User: The target is a core-binding (CB) domain-containing protein from Streptosporangiales.

Target sequence: MVEDLEASVKDPATYTVGDCVEDWLAKGLKGLDDDTVGNYGSLARKHVIPLLGKAKLADLRADDVDEWLDGLSGTLSTRSLRLVHAILKRAIRQAQARDMIMRNVAELVKTPRARPEGRAGLSPLSRPGPCWKRPSHLDCTPTSWSAC

Starting minibinder: DRFEKMSLRELAREVIRAEKSGDYTKSPFFLLKWFARKAVRELAAAGGSPEDIAEKIREIFREEGFDEDLERFALNLARRELRRRAEERRRRQ

Predicted complex (target, then binder):
């Protein structure tokens, strides 16, 4: 028989964003249909947990959430950005209600639009060029631009 | 503070190691945040344009085997840092 979870009270000082989101996915979606639960789980495990999951929840600042959403704004649609932001907000709200954190820093941040400064293909930082093959021999670790 | 001492390539390798192994001992977001800030700082100091910075970021990420989404994430963080630095210059004027 596989144990679902170790029955232990998590220490707020070590409680991660990943713990927070997984706890919410397990317990915070009651009454929703399977497709909705599946969609939240997919978005959380693709865009929230891989990037933020190992951060301690207590160490997460509002500016970090803002930066994380800006990072995703080139990949996700505006609707998906709103959903992943809502996932984080709701997960932290549940943790807050359970006395794992005092402030919900994700509520302090506005969701950006998917193309705030420009489209991914029209950004001044430009789209990736054609990818031929990944060269495996470039292992320089320069401190300046002029590395070769 | 450990991230401050890592080179651009070392930071990228650490993110890739974490992604491939599923062992996220460090938050990939914070690694990518430090990567983008370091790339902007170092390449701008060397006289690099925003396009030079973007090209270097793309080069490093593609050499390390990143998918397009993580590369785009890093580029967006670098863009955010460039805007922040430009706004600070305006306040001094």
């Amino acid at each position: 028989m596989v144990e679902d979870l170790e029955a232990s009270v998590k220490d707020p000082a070590t409680y991660t964003v990943g713990d927070c989101v997984e706890d919410w996915l397990a317990k915070g979606l009651k009454g929703l249909d399977d497709d909705t639960v599946g969609n939240y789980g997919s978005l959380a495990r693709k865009h929230v947990i891989p990037l933020l999951g190992k951060a301690k929840l207590a160490d997460l600042r509002a500016d970090d959430v803002d930066e994380w959403l800006d990072g995703l704004s080139g990949t996700l649609s505006t609707r998906s950005l709103r959903l992943v932001h809502a996932i984080l907000k709701r997960a932290i709200r549940q943790a807050q209600a359970r006395d794992m954190i005092m402030r919900n820093v994700a509520e302090l941040v506005k969701t950006p639009r998917a193309r705030p400064e420009g489209r991914a293909g029209l950004s001044p930082l430009s789209r990736p060029g054609p990818c031929w093959k990944r060269p495996s021999h470039l292992d320089c670790t320069p401190t300046s631009w002029s590395a070769c | 503070d450990r991230f401050e001492k890592m080179s651009l390539r070392e930071l990228a390798r650490e993110v890739i190691r974490a992604e491939k192994s599923g062992d996220y001992t460090k938050s990939p977001f914070f690694l990518l945040k430090w990567f983008a800030r370091k790339a902007v700082r170092e390449l701008a100091a060397a006289g690099g344009s925003p396009e030079d910075i973007a090209e270097k970021i793309r080069e490093i990420f593609r050499e390390e085997g990143f998918d397009e989404d993580l590369e785009r994430f890093a580029l967006n963080l670098a863009r955010r840092e460039l805007r922040r630095r430009a706004e600070e210059r305006r306040r001094r004027q």

Advisor: All structures and binding effects here are computed, not measured.

User: What happens on mutating the binder's leucine 77 to histidine and arginine 80 to serine?

Advisor: Leu77 rests against target Glu67 and Gly71, while Arg80 forms salt bridges with target Asp63, Asp66 and Asp70. The predicted effect is strongly negative. No reliable binding pose emerges, perhaps because nonpolar packing and charge pairing disappear together.

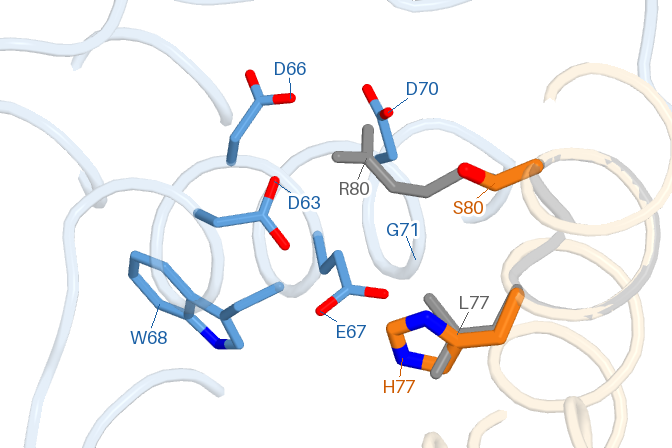
Binder mutations leucine 77 to histidine and arginine 80 to serine (old gray, new orange), with target Asp63, Asp66, Glu67, Asp70 and Gly71 in blue. Throughout, dashed lines are the polar contacts of just the one model drawn; the discussion ignores those that don't recur across predictions.

User: And serine 7 to alanine with aspartate 23 to glycine?

Advisor: Neither loop residue consistently touches the target. The variant ranks better and becomes the baseline. The binder shifts: its Ser27 reaches target Lys54, its Leu82 meets target Leu122, and its Arg72 leaves target Gly74 and the like-charged Arg127. Any benefit seems indirect.

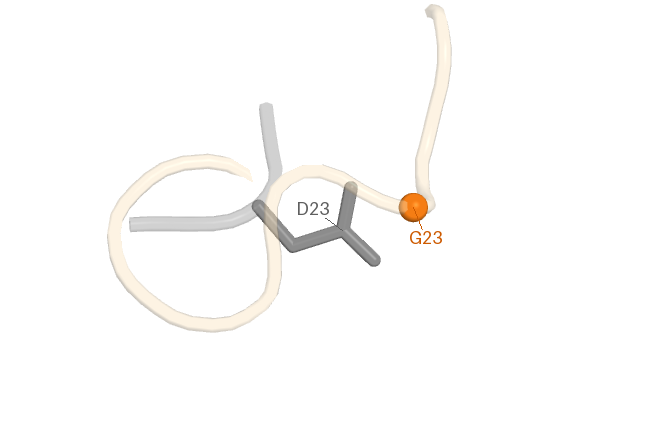
Binder aspartate 23 to glycine.

User: What about leucine 77 to valine and arginine 80 to tyrosine?

Advisor: Leu77 touches target Glu67, and Arg80 still bridges the three target aspartates. The pair is predicted to be highly deleterious, leaving no dependable pose. Shorter, branched valine may fit this helix poorly.

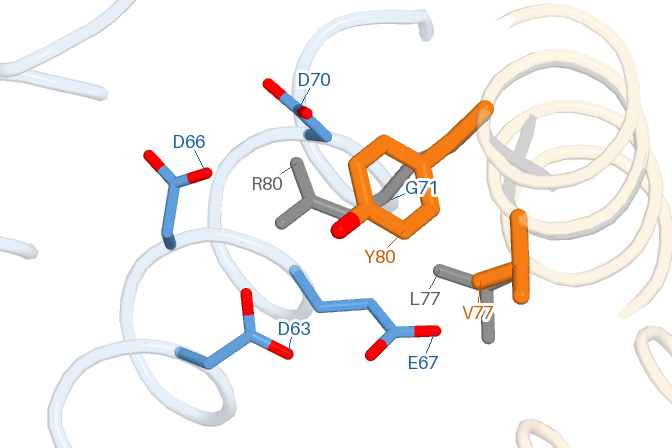
Leucine 77 to valine and arginine 80 to tyrosine, near target Asp66, Glu67 and Asp70.

User: And threonine 25 to glutamate with arginine 80 to tyrosine?

Advisor: Loop residue Thr25 grazes target Lys54, and Arg80 holds its salt bridges. This variant ranks worse. Glu25 makes no lasting contact, while Tyr80 hydrogen-bonds to target Asp66 and lies against Glu67 and Asp70. A more negative binder may suit this acidic surface less.

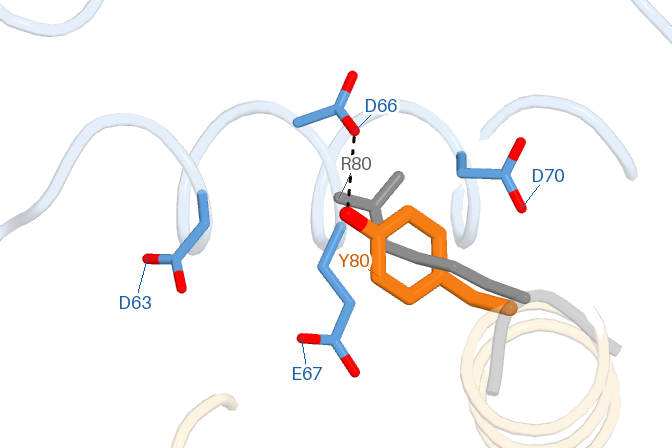
Arginine 80 to tyrosine, beside target Asp63, Asp66, Glu67 and Asp70.

User: How about glutamate 51 to valine and phenylalanine 73 to lysine?

Advisor: Glu51 brushes target Gly121 and Ser123, and Phe73 nestles among target Leu51, Trp68, Gly71 and Leu72. The variant is predicted to bind far worse, with no trustworthy pose. Placing a charge in that hydrophobic patch is a likely cause.

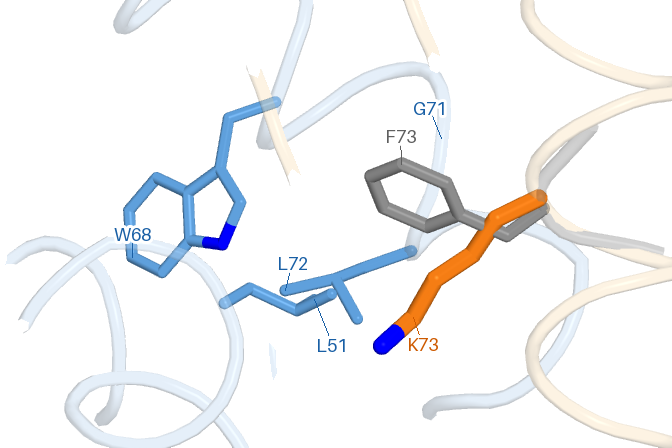
Phenylalanine 73 to lysine, among target Leu51, Trp68, Gly71 and Leu72.

User: And alanine 54 to glutamate with arginine 80 to glutamine?

Advisor: Ala54 contacts target Leu122, and Arg80 pairs with the target aspartates. The predicted effect is sharply negative, and the pose becomes uncertain. Glutamate probably suits a leucine neighbor poorly, and glutamine cannot form salt bridges.

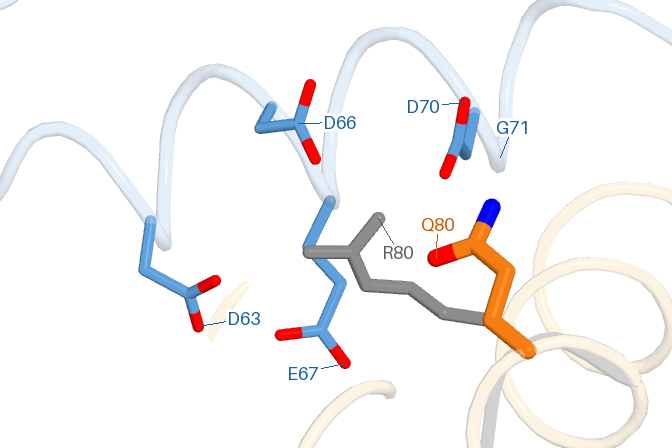
Arginine 80 to glutamine, near target Asp63, Asp66 and Asp70.

User: What about glutamate 19 to leucine with arginine 80 to tyrosine?

Advisor: Glu19, in helix 1, has no regular target partner, while Arg80 has its aspartates. The pair is predicted to be beneficial and joins the baseline. Leu19 grazes target Pro50, Tyr80 hydrogen-bonds to target Asp66 and packs along Glu67 and Asp70, and binder Tyr24 gains a backbone hydrogen bond to target Lys54. Tyr80 also appears in two losing variants, so its companion mutation seems to matter.

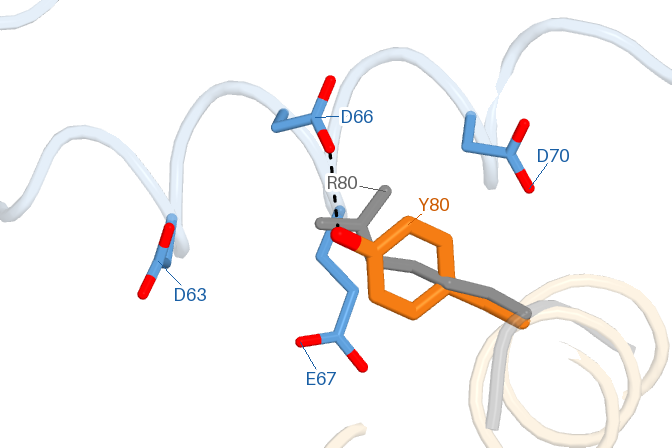
Arginine 80 to tyrosine, with target Asp63, Asp66, Glu67 and Asp70.

User: And alanine 45 to glutamate with leucine 77 to valine?

Advisor: Ala45 makes no persistent contact, and Leu77 leans on target Glu67. This ranks far worse. Glu45 finds no partner, and Val77 only skims target Glu67 and Gly71. Lost packing may be responsible, though the added charge could contribute.

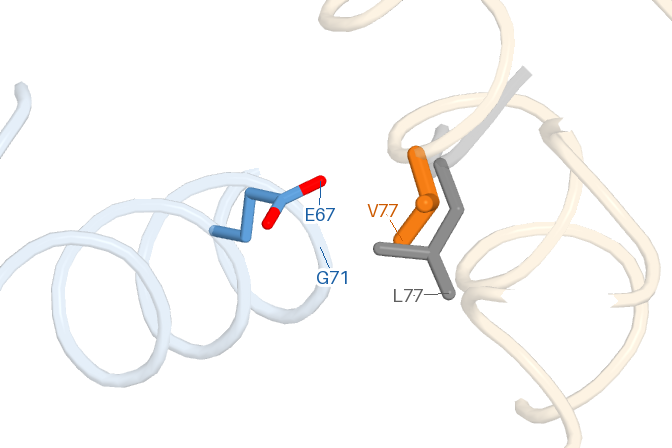
Leucine 77 to valine, opposite target Glu67 and Gly71.

User: How do serine 21 to asparagine and arginine 72 to glutamine fare?

Advisor: In this baseline, Ser21's backbone hydrogen-bonds to target Lys54, and Arg72 touches target Gly74. The pair is predicted to be neutral, so the baseline stays. Despite a shifted pose, both contacts survive, and Gln72 adds target Thr75. Neither contact seems to need the original side chain.

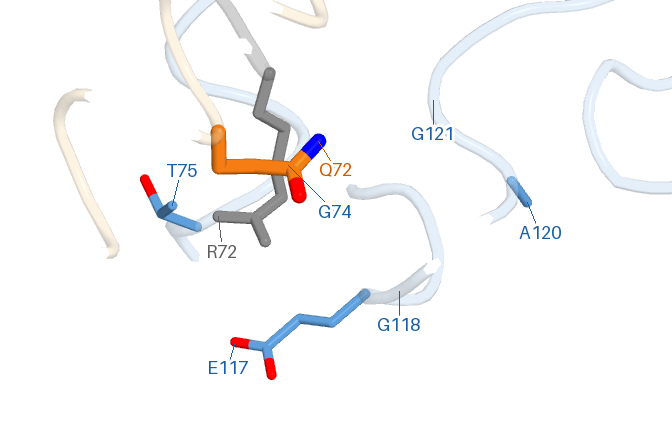
Arginine 72 to glutamine, near target Gly74 and Thr75.

User: And glycine 22 to proline with aspartate 69 to glutamate?

Advisor: Gly22 lightly touches target Lys54, as Asp69 does target Thr75. The variant ranks about the same and is not kept. The pose moves, Pro22 still grazes that lysine, and the longer Glu69 packs against the threonine, apparently to little effect.

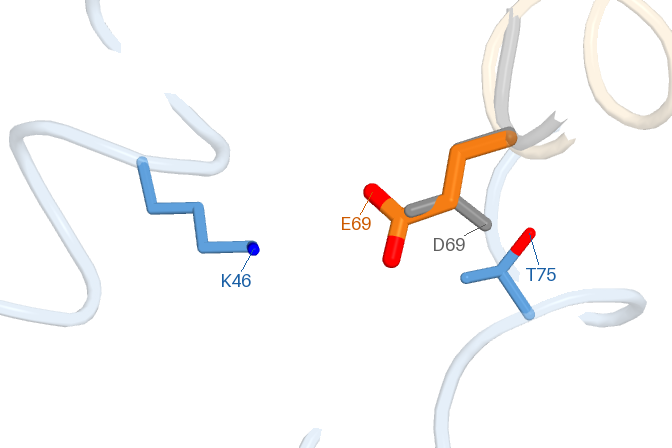
Aspartate 69 to glutamate, with target Lys46 and Thr75.

User: What about glutamate 4 to alanine and alanine 44 to glutamate?

Advisor: Neither has a stable target contact. The variant is predicted to bind much worse. The new residues also lack partners, while the binder shifts and its Ser27 meets target Leu52. These contacts don't explain the drop.

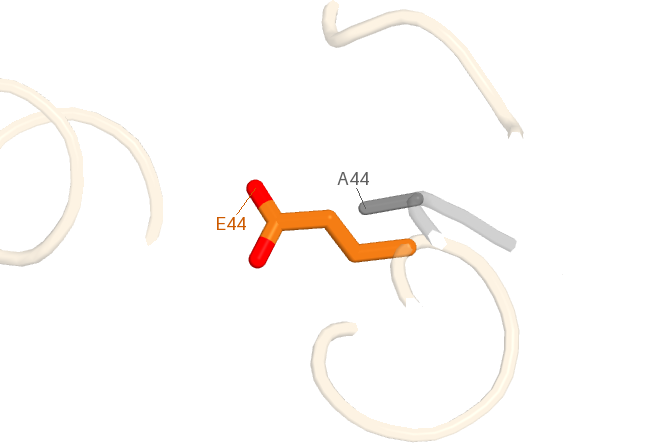
Binder alanine 44 to glutamate.

User: And alanine 45 to methionine with arginine 58 to glycine?

Advisor: Ala45 has no consistent partner, and Arg58 brushes target Gly121. The predicted effect is negative. Neither replacement engages the target. In a shifted pose, target Lys54 trades the backbones of binder Ala18 and Ser21 for that of Gly22. Glycine may loosen helix 3.

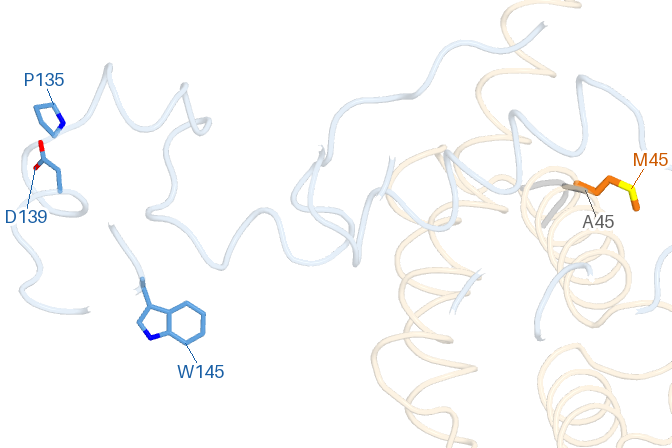
Alanine 45 to methionine, with target Pro135, Asp139 and Trp145.

User: How about phenylalanine 73 to valine and asparagine 76 to tryptophan?

Advisor: Phe73 covers the hydrophobic patch, and Asn76 hydrogen-bonds to the target's Gly71 backbone and Arg115. The pair is predicted to be severely deleterious, with no convincing pose. Valine probably underfills the patch, while tryptophan may crowd the target helix.

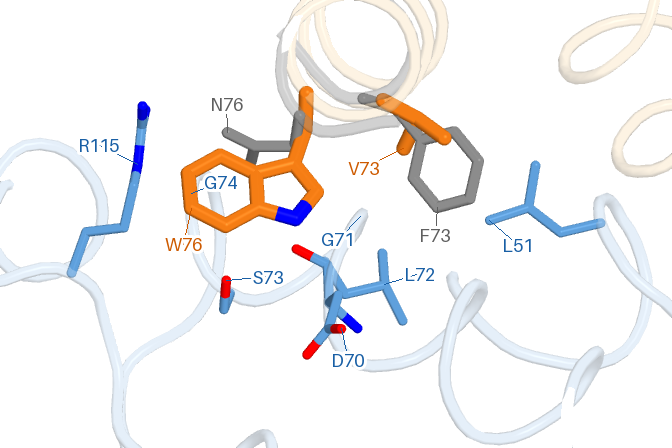
Phenylalanine 73 to valine and asparagine 76 to tryptophan, near target Leu51, Gly71 and Arg115.

User: And arginine 41 to threonine with arginine 85 to asparagine?

Advisor: Neither arginine steadily engages the target. The variant ranks far worse. The replacements make no regular contacts, and binder Arg84 gains a salt bridge to target Glu67, which leaves the result unexplained. Weaker long-range attraction to the acidic patch is one possibility.

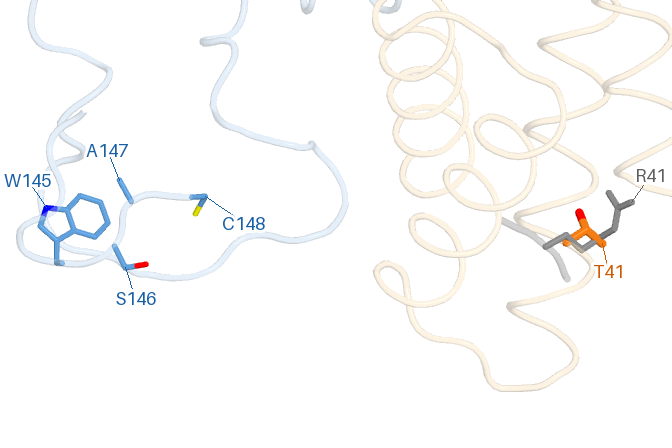
Arginine 41 to threonine, with target Trp145 through Cys148.

User: What about alanine 18 to serine with glycine 22 to proline?

Advisor: Ala18's backbone hydrogen-bonds to target Lys54, which Gly22 grazes. The predicted effect is positive, making this the baseline. Both contacts persist, and binder Leu70 now packs against target Leu51. The pair may settle the loop after helix 1, though neither mutation is assessed alone.

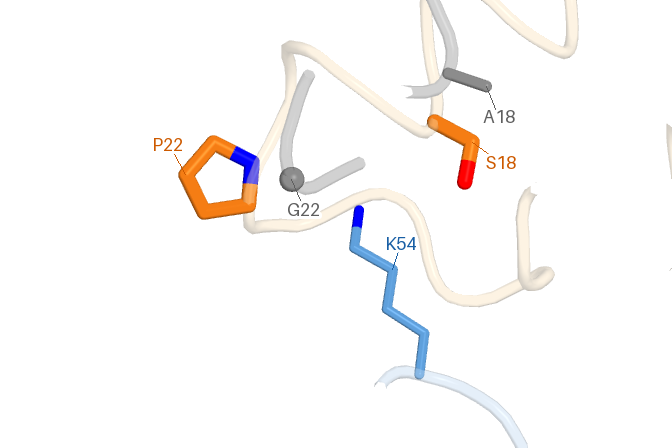
Alanine 18 to serine and glycine 22 to proline, beside target Lys54.

User: And glutamate 51 to aspartate with leucine 75 to phenylalanine?

Advisor: Glu51 now hydrogen-bonds to target Ser123, and Leu75 skims target Ala120 and Leu122. The variant is predicted to bind far worse. Both positions lose contact, the pose shifts, and binder Ser18, Ser21 and Ser27 release target Lys54. Aspartate may be too short, or phenylalanine too bulky.

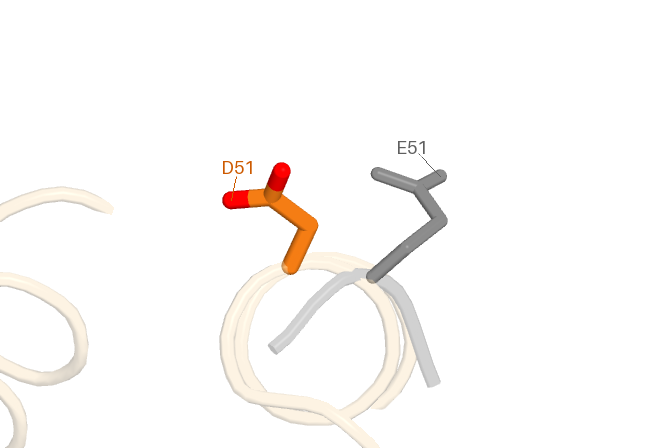
Binder glutamate 51 to aspartate.

User: Which design ranks best overall?

Advisor: The last baseline, which ranks far better than the start: DRFEKMALRELAREVIRSLKSPGYTKSPFFLLKWFARKAVRELAAAGGSPEDIAEKIREIFREEGFDEDLERFALNLARYELRRRAEERRRRQ

It carries serine 7 to alanine, alanine 18 to serine, glutamate 19 to leucine, glycine 22 to proline, aspartate 23 to glycine and arginine 80 to tyrosine.

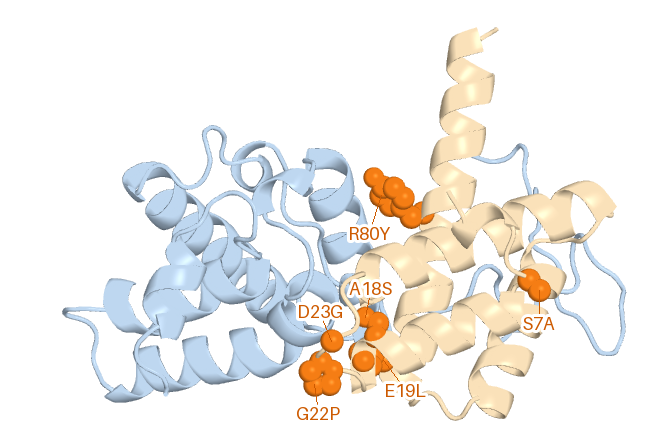
The final complex, with the target pale blue, the binder pale orange and mutated side chains as orange spheres.

User: What does this target want from a binder?

Advisor: The predictions favor a large hydrophobic residue at binder position 73, against target Leu51, Trp68 and Leu72, with a compact hydrogen-bonding residue at 76 and leucine at 77. Position 80 meets the target's aspartates with arginine or, alongside binder Leu19, tyrosine. Binder Phe29 shares the hydrophobic patch, and binder Lys33 and Arg37 pair with target Glu67, though these three are never varied.

At the edges, the best model holds target Lys54 through the binder backbone at 18, 21 and 24, meets target Leu122 with nonpolar residues such as binder Ala54 and Leu82, and reaches target Ser123 with binder Glu51.

Because the mutations come in pairs, individual effects remain inferences. Still, the predictions favor avoiding charge or a small side chain at 73, replacement of Leu77 or Glu51, glutamate at 44, 45 or 54, and loss of the arginines at 41, 58 and 85.